Q: The target is a Brassica bifunctional inhibitor/plant lipid transfer protein/seed storage helical domain-containing protein, possibly just one domain of it.

Target sequence: MAKDIVKPCLRGVPGQMPTLDCCVAIVDADRQAIGTQGRQDLCECYKAAIKSSPYNKIINFPQLCRIPLAVPMSPTIDCKTIR

Starting minibinder: NNLSGLRPVPEDSPAWRRLVRLARRLARRNGVDPERVARAAELPDAEIDSLPPAQALILRIAARIQRAVERNGYLSERGVDYLLERLEEIERAQ

Modelled complex:
Amino acid sequence: MAKDIVKPCLRGVPGQMPTLDCCVAIVDADRQAIGTQGRQDLCECYKAAIKSSPYNKIINFPQLCRIPLAVPMSPTIDCKTIR
Amino acid sequence: NNLSGLRPVPEDSPAWRRLVRLARRLARRNGVDPERVARAAELPDAEIDSLPPAQALILRIAARIQRAVERNGYLSERGVDYLLERLEEIERAQ
């Protein structure tokens, strides 16, 4: 579940643009995180997904998909600070 | 996980119907083969990638819609809105 929330984004090679399925997965995940606990859980899911992604390439996908995230996609953020 | 809003959009919803209607209209206006639209989820990536960018994007959206209809994929309300926004950008460029 954790890394699977953006599973379509975990394939491909460095430099590859996010696919449509990946962008849809990102917007679905961001828009469905409800409440402080939901946003903190999503934050942890992102950290797990980043670790599964070669060279942390998915960190840039929200910008490339033109999706403003409410919950940051960051490998180093302390998710307990997410409100 | 606690993503309680994660559910498919009903096929009879206004947003879903608008998405399908807009995708079909833009496919016609951009010269996309109607048979490709109807079978979009079955098209090989190489065939889609051989088309002009607007046609390719319309077909990939049609494929995503078709997979959701056949229950081979998931499409939430937010996913419908995102796809509508992508189609509306094509429409505005015309």

A: The structures and outcomes here are all computed, so they are plausible estimates rather than measurements.

Q: How does the first round, N1S/S4A/E89K, compare with the starting baseline?

A: It comes out behind in the prediction. The binder's loop residues Asn1 and Ser4 have no stable target contacts, but its Glu89, in helix 5, forms a salt bridge with target Arg66. Lysine could turn that attraction into repulsion, though the variant's placement is uncertain and no mutation is isolated.

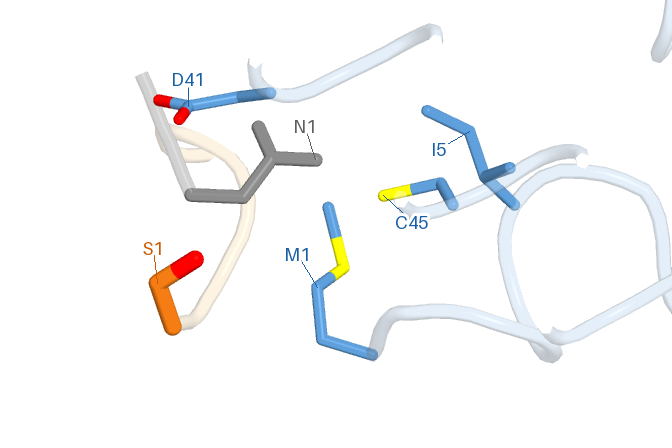
N1S is shown with target Met1, Ile5, Asp41 and Cys45, the old side chain in gray, the new in orange and target residues in blue. Dashes in these pictures mark polar contacts in a single prediction; the text counts only contacts that most of the models share.

Q: What about I61A/R64Y/Y82R?

A: That falls far behind. In the baseline's helix 4, Ile61 rests against target Leu20 and Arg64 pairs with target Asp21. Binder Tyr82, in helix 5, lies against target Cys23 and Ile67 and hydrogen-bonds to the backbone of target Cys65. The variant cannot be placed reliably, perhaps because both nonpolar and charged contacts are disrupted.

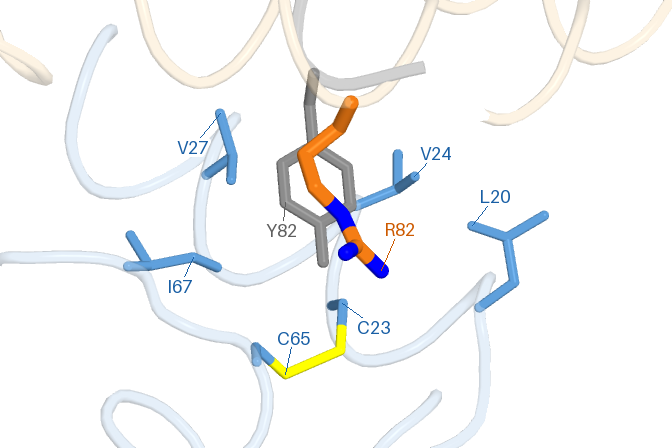
Y82R is shown with target Cys23, Val27, Cys65 and Ile67.

Q: And L3I/Y74M/L83D?

A: The prediction puts it far behind. Binder Leu3 has no regular partner, and its Tyr74 only grazes target Asp28, but its Leu83, in helix 5, sits against target Leu20 and Val24. Burying a charged aspartate there is probably costly, although the mutations come together and leave no clear binding arrangement.

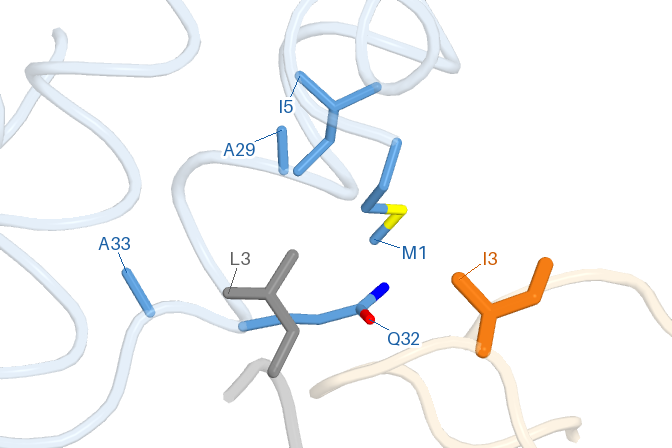
L3I is shown with target Ala29, Gln32 and Ala33.

Q: What does L83F do alone?

A: It lands far behind, with no dependable pose. Phenylalanine is hydrophobic like leucine, so the likely trouble is fitting a larger, rigid ring against target Leu20 and Val24.

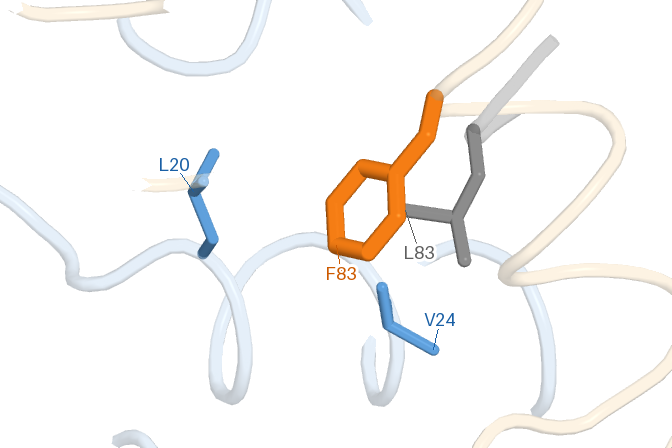
L83F is shown with target Leu20 and Val24.

Q: And L83A?

A: This also trails by a wide margin, its placement unresolved. Alanine is presumably too short to cover target Leu20 and Val24 as leucine does.

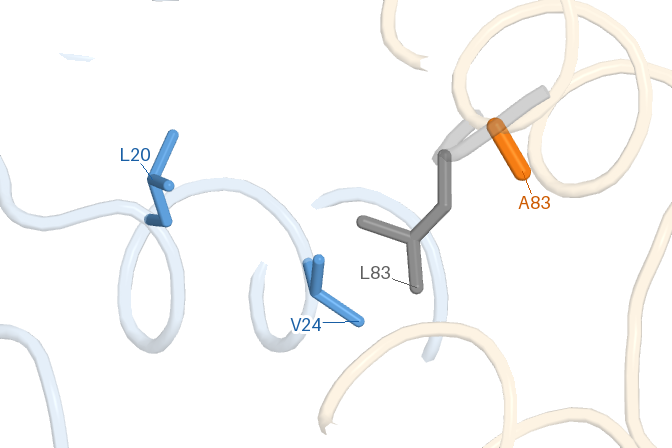
L83A appears beside target Leu20 and Val24.

Q: How does N1A/R60G/E89P fare?

A: It comes out far behind. The mutations remove the side chains behind binder Arg60's light touch on target Leu20 and the salt bridge to target Arg66. Glycine and proline may also destabilize binder helices 4 and 5, but no reliable complex shows what happens.

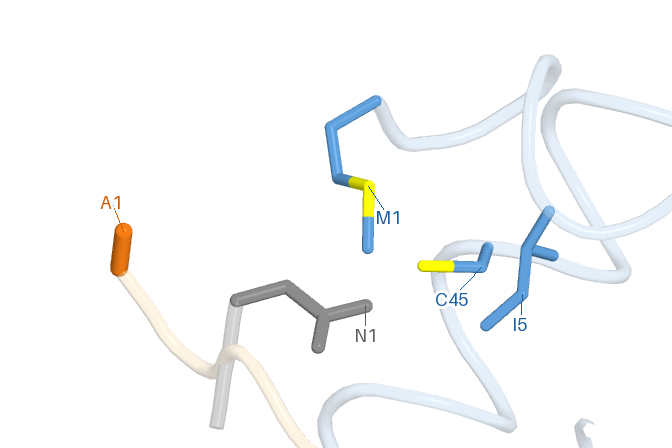
N1A is shown with target Met1, Ile5 and Cys45.

Q: What about I61Y/R67K/E89K?

A: It finishes behind, with an uncertain pose. Tyrosine adds bulk where binder Ile61 meets target Leu20. Lysine at binder position 67 keeps the charge that pairs with target Asp21, while at 89 it reverses the charge facing target Arg66. Any of these could contribute.

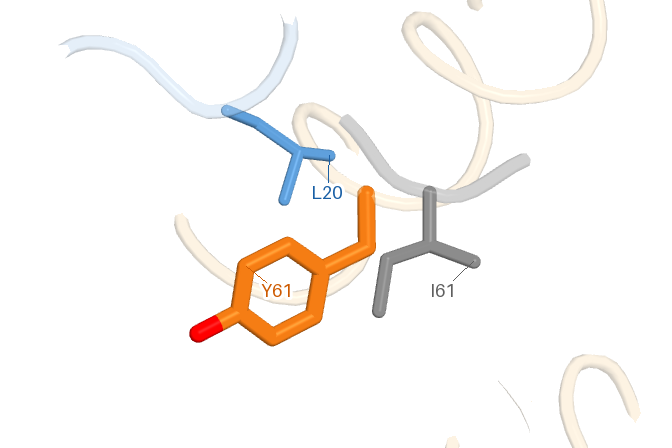
I61Y is shown with target Leu20.

Q: What happens with Y82L?

A: The design slips behind and has no clear placement. Leucine stays hydrophobic but lacks tyrosine's ring and hydroxyl, suggesting that the fit against target Cys23 and Ile67, the hydrogen bond to target Cys65, or both, matter.

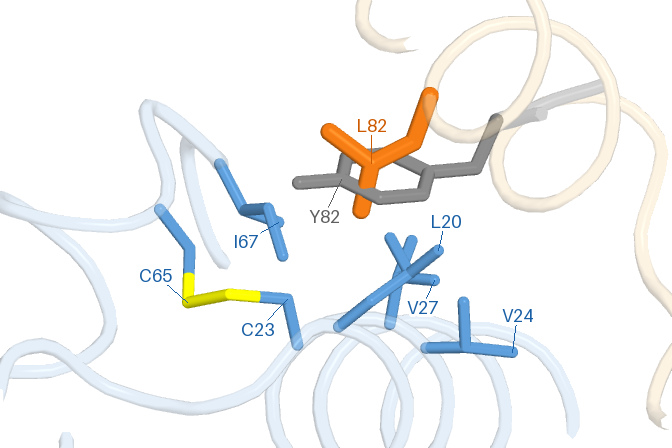
Y82L appears with target Cys23, Val27, Cys65 and Ile67.

Q: And L83H?

A: That ends far behind in the prediction. No trustworthy pose emerges, but histidine's polar ring seems a poor substitute for leucine beside target Leu20 and Val24.

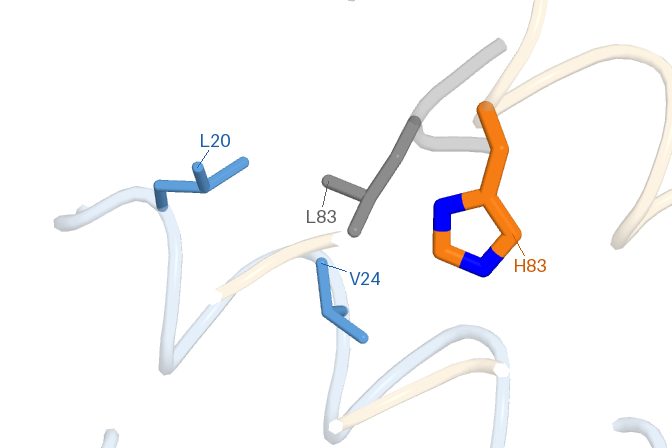
L83H is shown with target Leu20 and Val24.

Q: How does the round with R67M/Y74F/E89Q go?

A: It comes out behind, so the starting design remains the baseline. Neutral methionine and glutamine cannot keep the salt bridges to target Asp21 and Arg66, and binder position 74 loses its hydroxyl near target Asp28. Lost charge pairing is a plausible cause, though the new contacts are unclear.

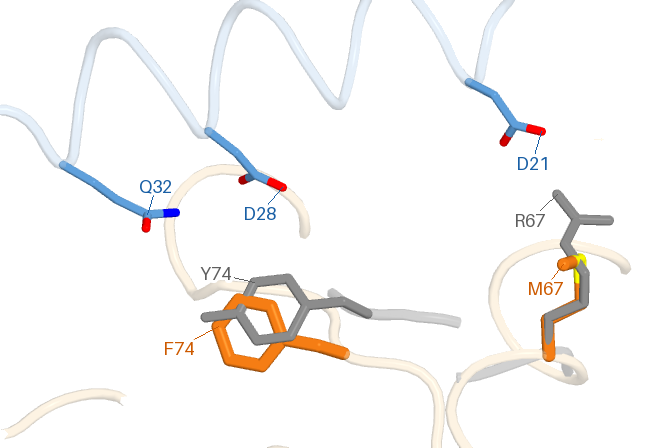
Y74F and R67M are shown with target Asp21, Asp28 and Gln32.

Q: What does G79A do?

A: It comes out ahead and becomes the baseline. Binder Gly79, in helix 5, brushes target Val27 and Asp28, whereas alanine brushes target Val24 and Asp28 in a shifted pose. Such light contacts hardly explain the gain. Alanine may steady the helix or help it settle differently.

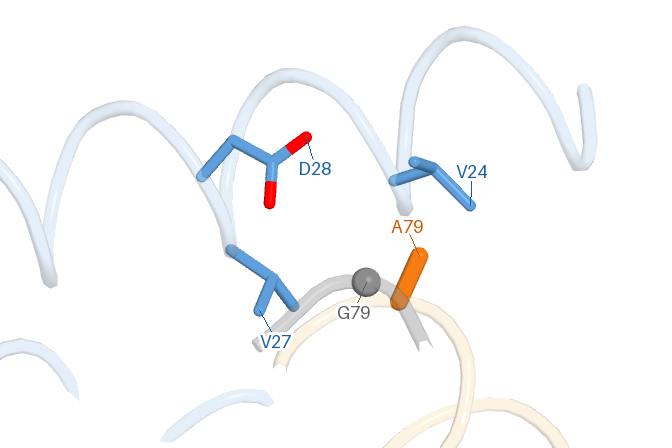
G79A is shown with target Val24, Val27 and Asp28.

Q: And R78S?

A: The prediction places it far ahead, and it joins G79A in the baseline. Binder Arg78, in helix 5, lies against target Arg31. Serine keeps that contact and adds a hydrogen bond to target Asp28, while binder Arg64 gains contact with target Val24. The benefit probably reflects these additions and relief from neighboring positive charges.

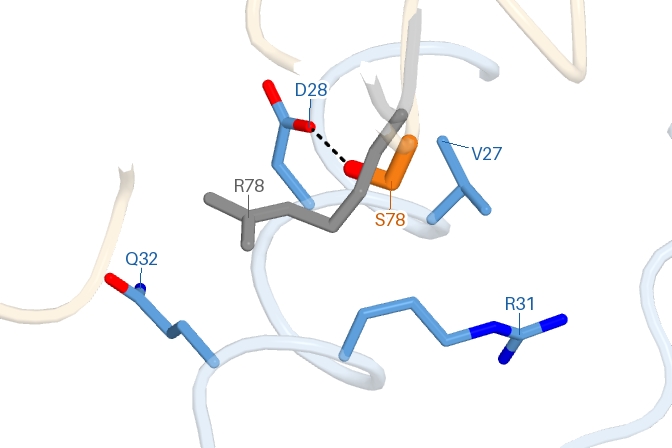
R78S is shown with target Val27, Asp28, Arg31 and Gln32.

Q: What about L6F/R64A/S78A?

A: It drops behind. Binder Leu6 leans on target Asp28 and Gln32, but phenylalanine finds no lasting partner. Binder Ala64 meets target Leu20 instead of bridging to target Asp21 and touching Val24. Binder Ala78 still meets target Arg31 but loses the hydrogen bond. The pose shifts, and new contacts from binder Ile61, Arg67 and Leu83 apparently fail to compensate.

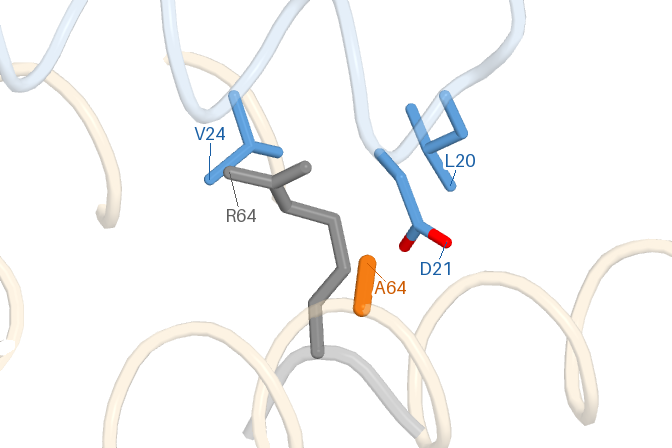
R64A is shown with target Leu20, Asp21 and Val24.

Q: How does L83A fare on this baseline?

A: Again it falls far behind, without a reliable pose. Binder Leu83 now rests mainly on target Leu20, and the gains elsewhere do not appear to make it dispensable.

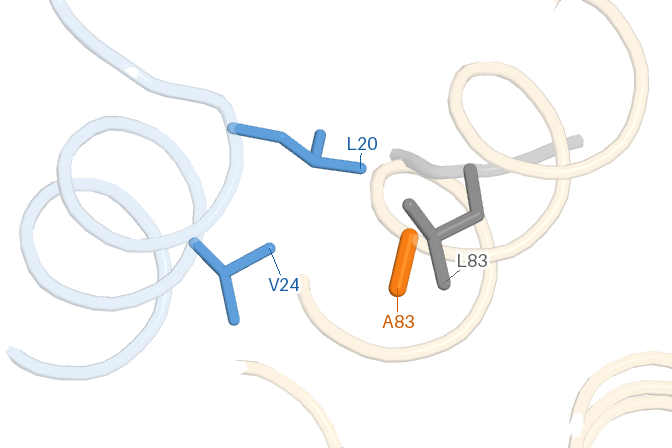
L83A is shown with target Leu20 and Val24.

Q: And Y82V?

A: It comes out far behind. Valine retains contact with target Val27 and Ile67 but loses target Cys23 and Cys65, including the backbone hydrogen bond. Binder Arg67 also loses its salt bridge to target Asp21, and binder Ser78 parts from target Asp28 and Arg31. Tyrosine thus seems to help position the wider interface.

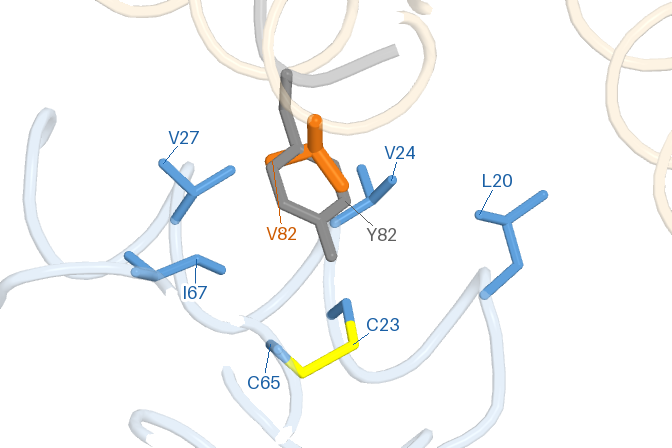
Y82V is shown with target Cys23, Val27, Cys65 and Ile67.

Q: What happens with R64F/V69I/E89D?

A: It moves ahead, and all three mutations enter the baseline. Binder Phe64 gives up the salt bridge and lies across target Leu20, Asp21 and Val24, a partly nonpolar surface that may suit a ring. Binder Asp89 keeps the bridge to target Arg66, and position 69 has no steady contact before or after. Binder Tyr82 also gains contact with target Val24, and binder Arg86 with target Arg66. No single mutation can take the credit.

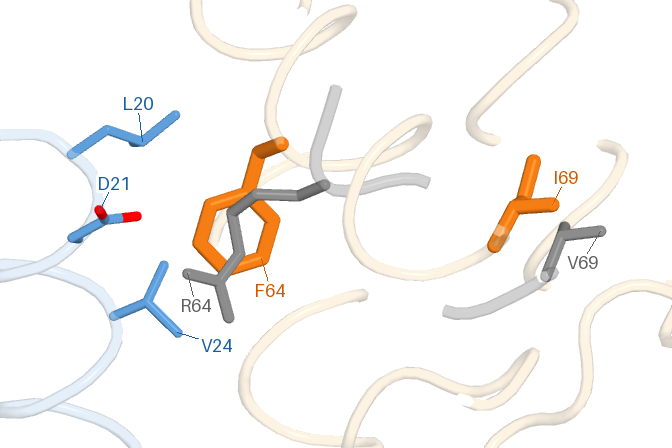
R64F and V69I are shown with target Leu20, Asp21 and Val24.

Q: And L3H/S76N/L83W?

A: That finishes far behind, its placement uncertain. Binder Leu3 only skims target Gln32 and Ile34, but binder Ser76, in strand 2, hydrogen-bonds to target Asp28. Asparagine may upset that bond, and tryptophan probably crowds target Leu20, consistent with L83F.

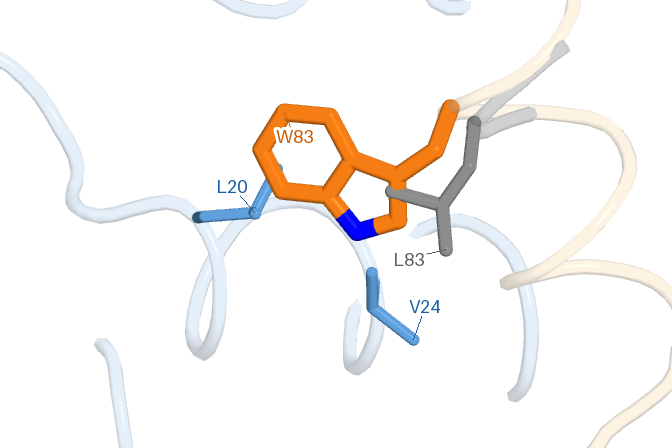
L83W is shown with target Leu20 and Val24.

Q: Which design is best overall?

A: The one carrying R64F/V69I/R78S/G79A/E89D, which comes out far ahead of the start and has a confidently predicted interface.

Its sequence: NNLSGLRPVPEDSPAWRRLVRLARRLARRNGVDPERVARAAELPDAEIDSLPPAQALILRIAAFIQRAIERNGYLSESAVDYLLERLEDIERAQ

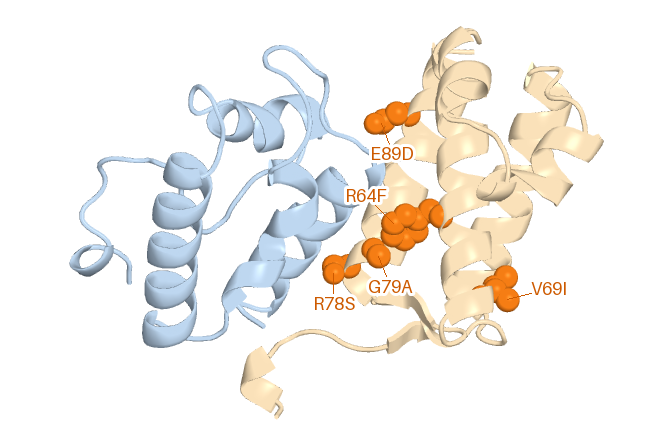
The final complex shows the target in pale blue and the binder in pale orange, with side chains that differ from the start as orange spheres.

Q: What does this target want from a binder?

A: The predictions favor closely fitted hydrophobic side chains around target Leu20 and Val24, supplied by binder Ile61, Phe64 and Leu83. Leucine at 83 beats every replacement tried, whether smaller, aromatic or polar. They also favor binder Tyr82, which spans target Cys23, Val24, Val27 and Ile67 and hydrogen-bonds to the backbone of target Cys65.

Near target Asp28, they favor small binder residues, namely hydrogen-bonding Ser76 and Ser78 alongside Ala79, with Leu6 adding contact from a loop. An acidic residue at binder position 89 appears to suit target Arg66, though the evidence for positions 6, 61, 64, 76 and 89 comes only from combined mutations. The predictions argue against replacing Leu83, shrinking Tyr82 or putting arginine beside target Arg31, and more tentatively against lysine facing target Arg66 or glycine and proline in the contacting helices.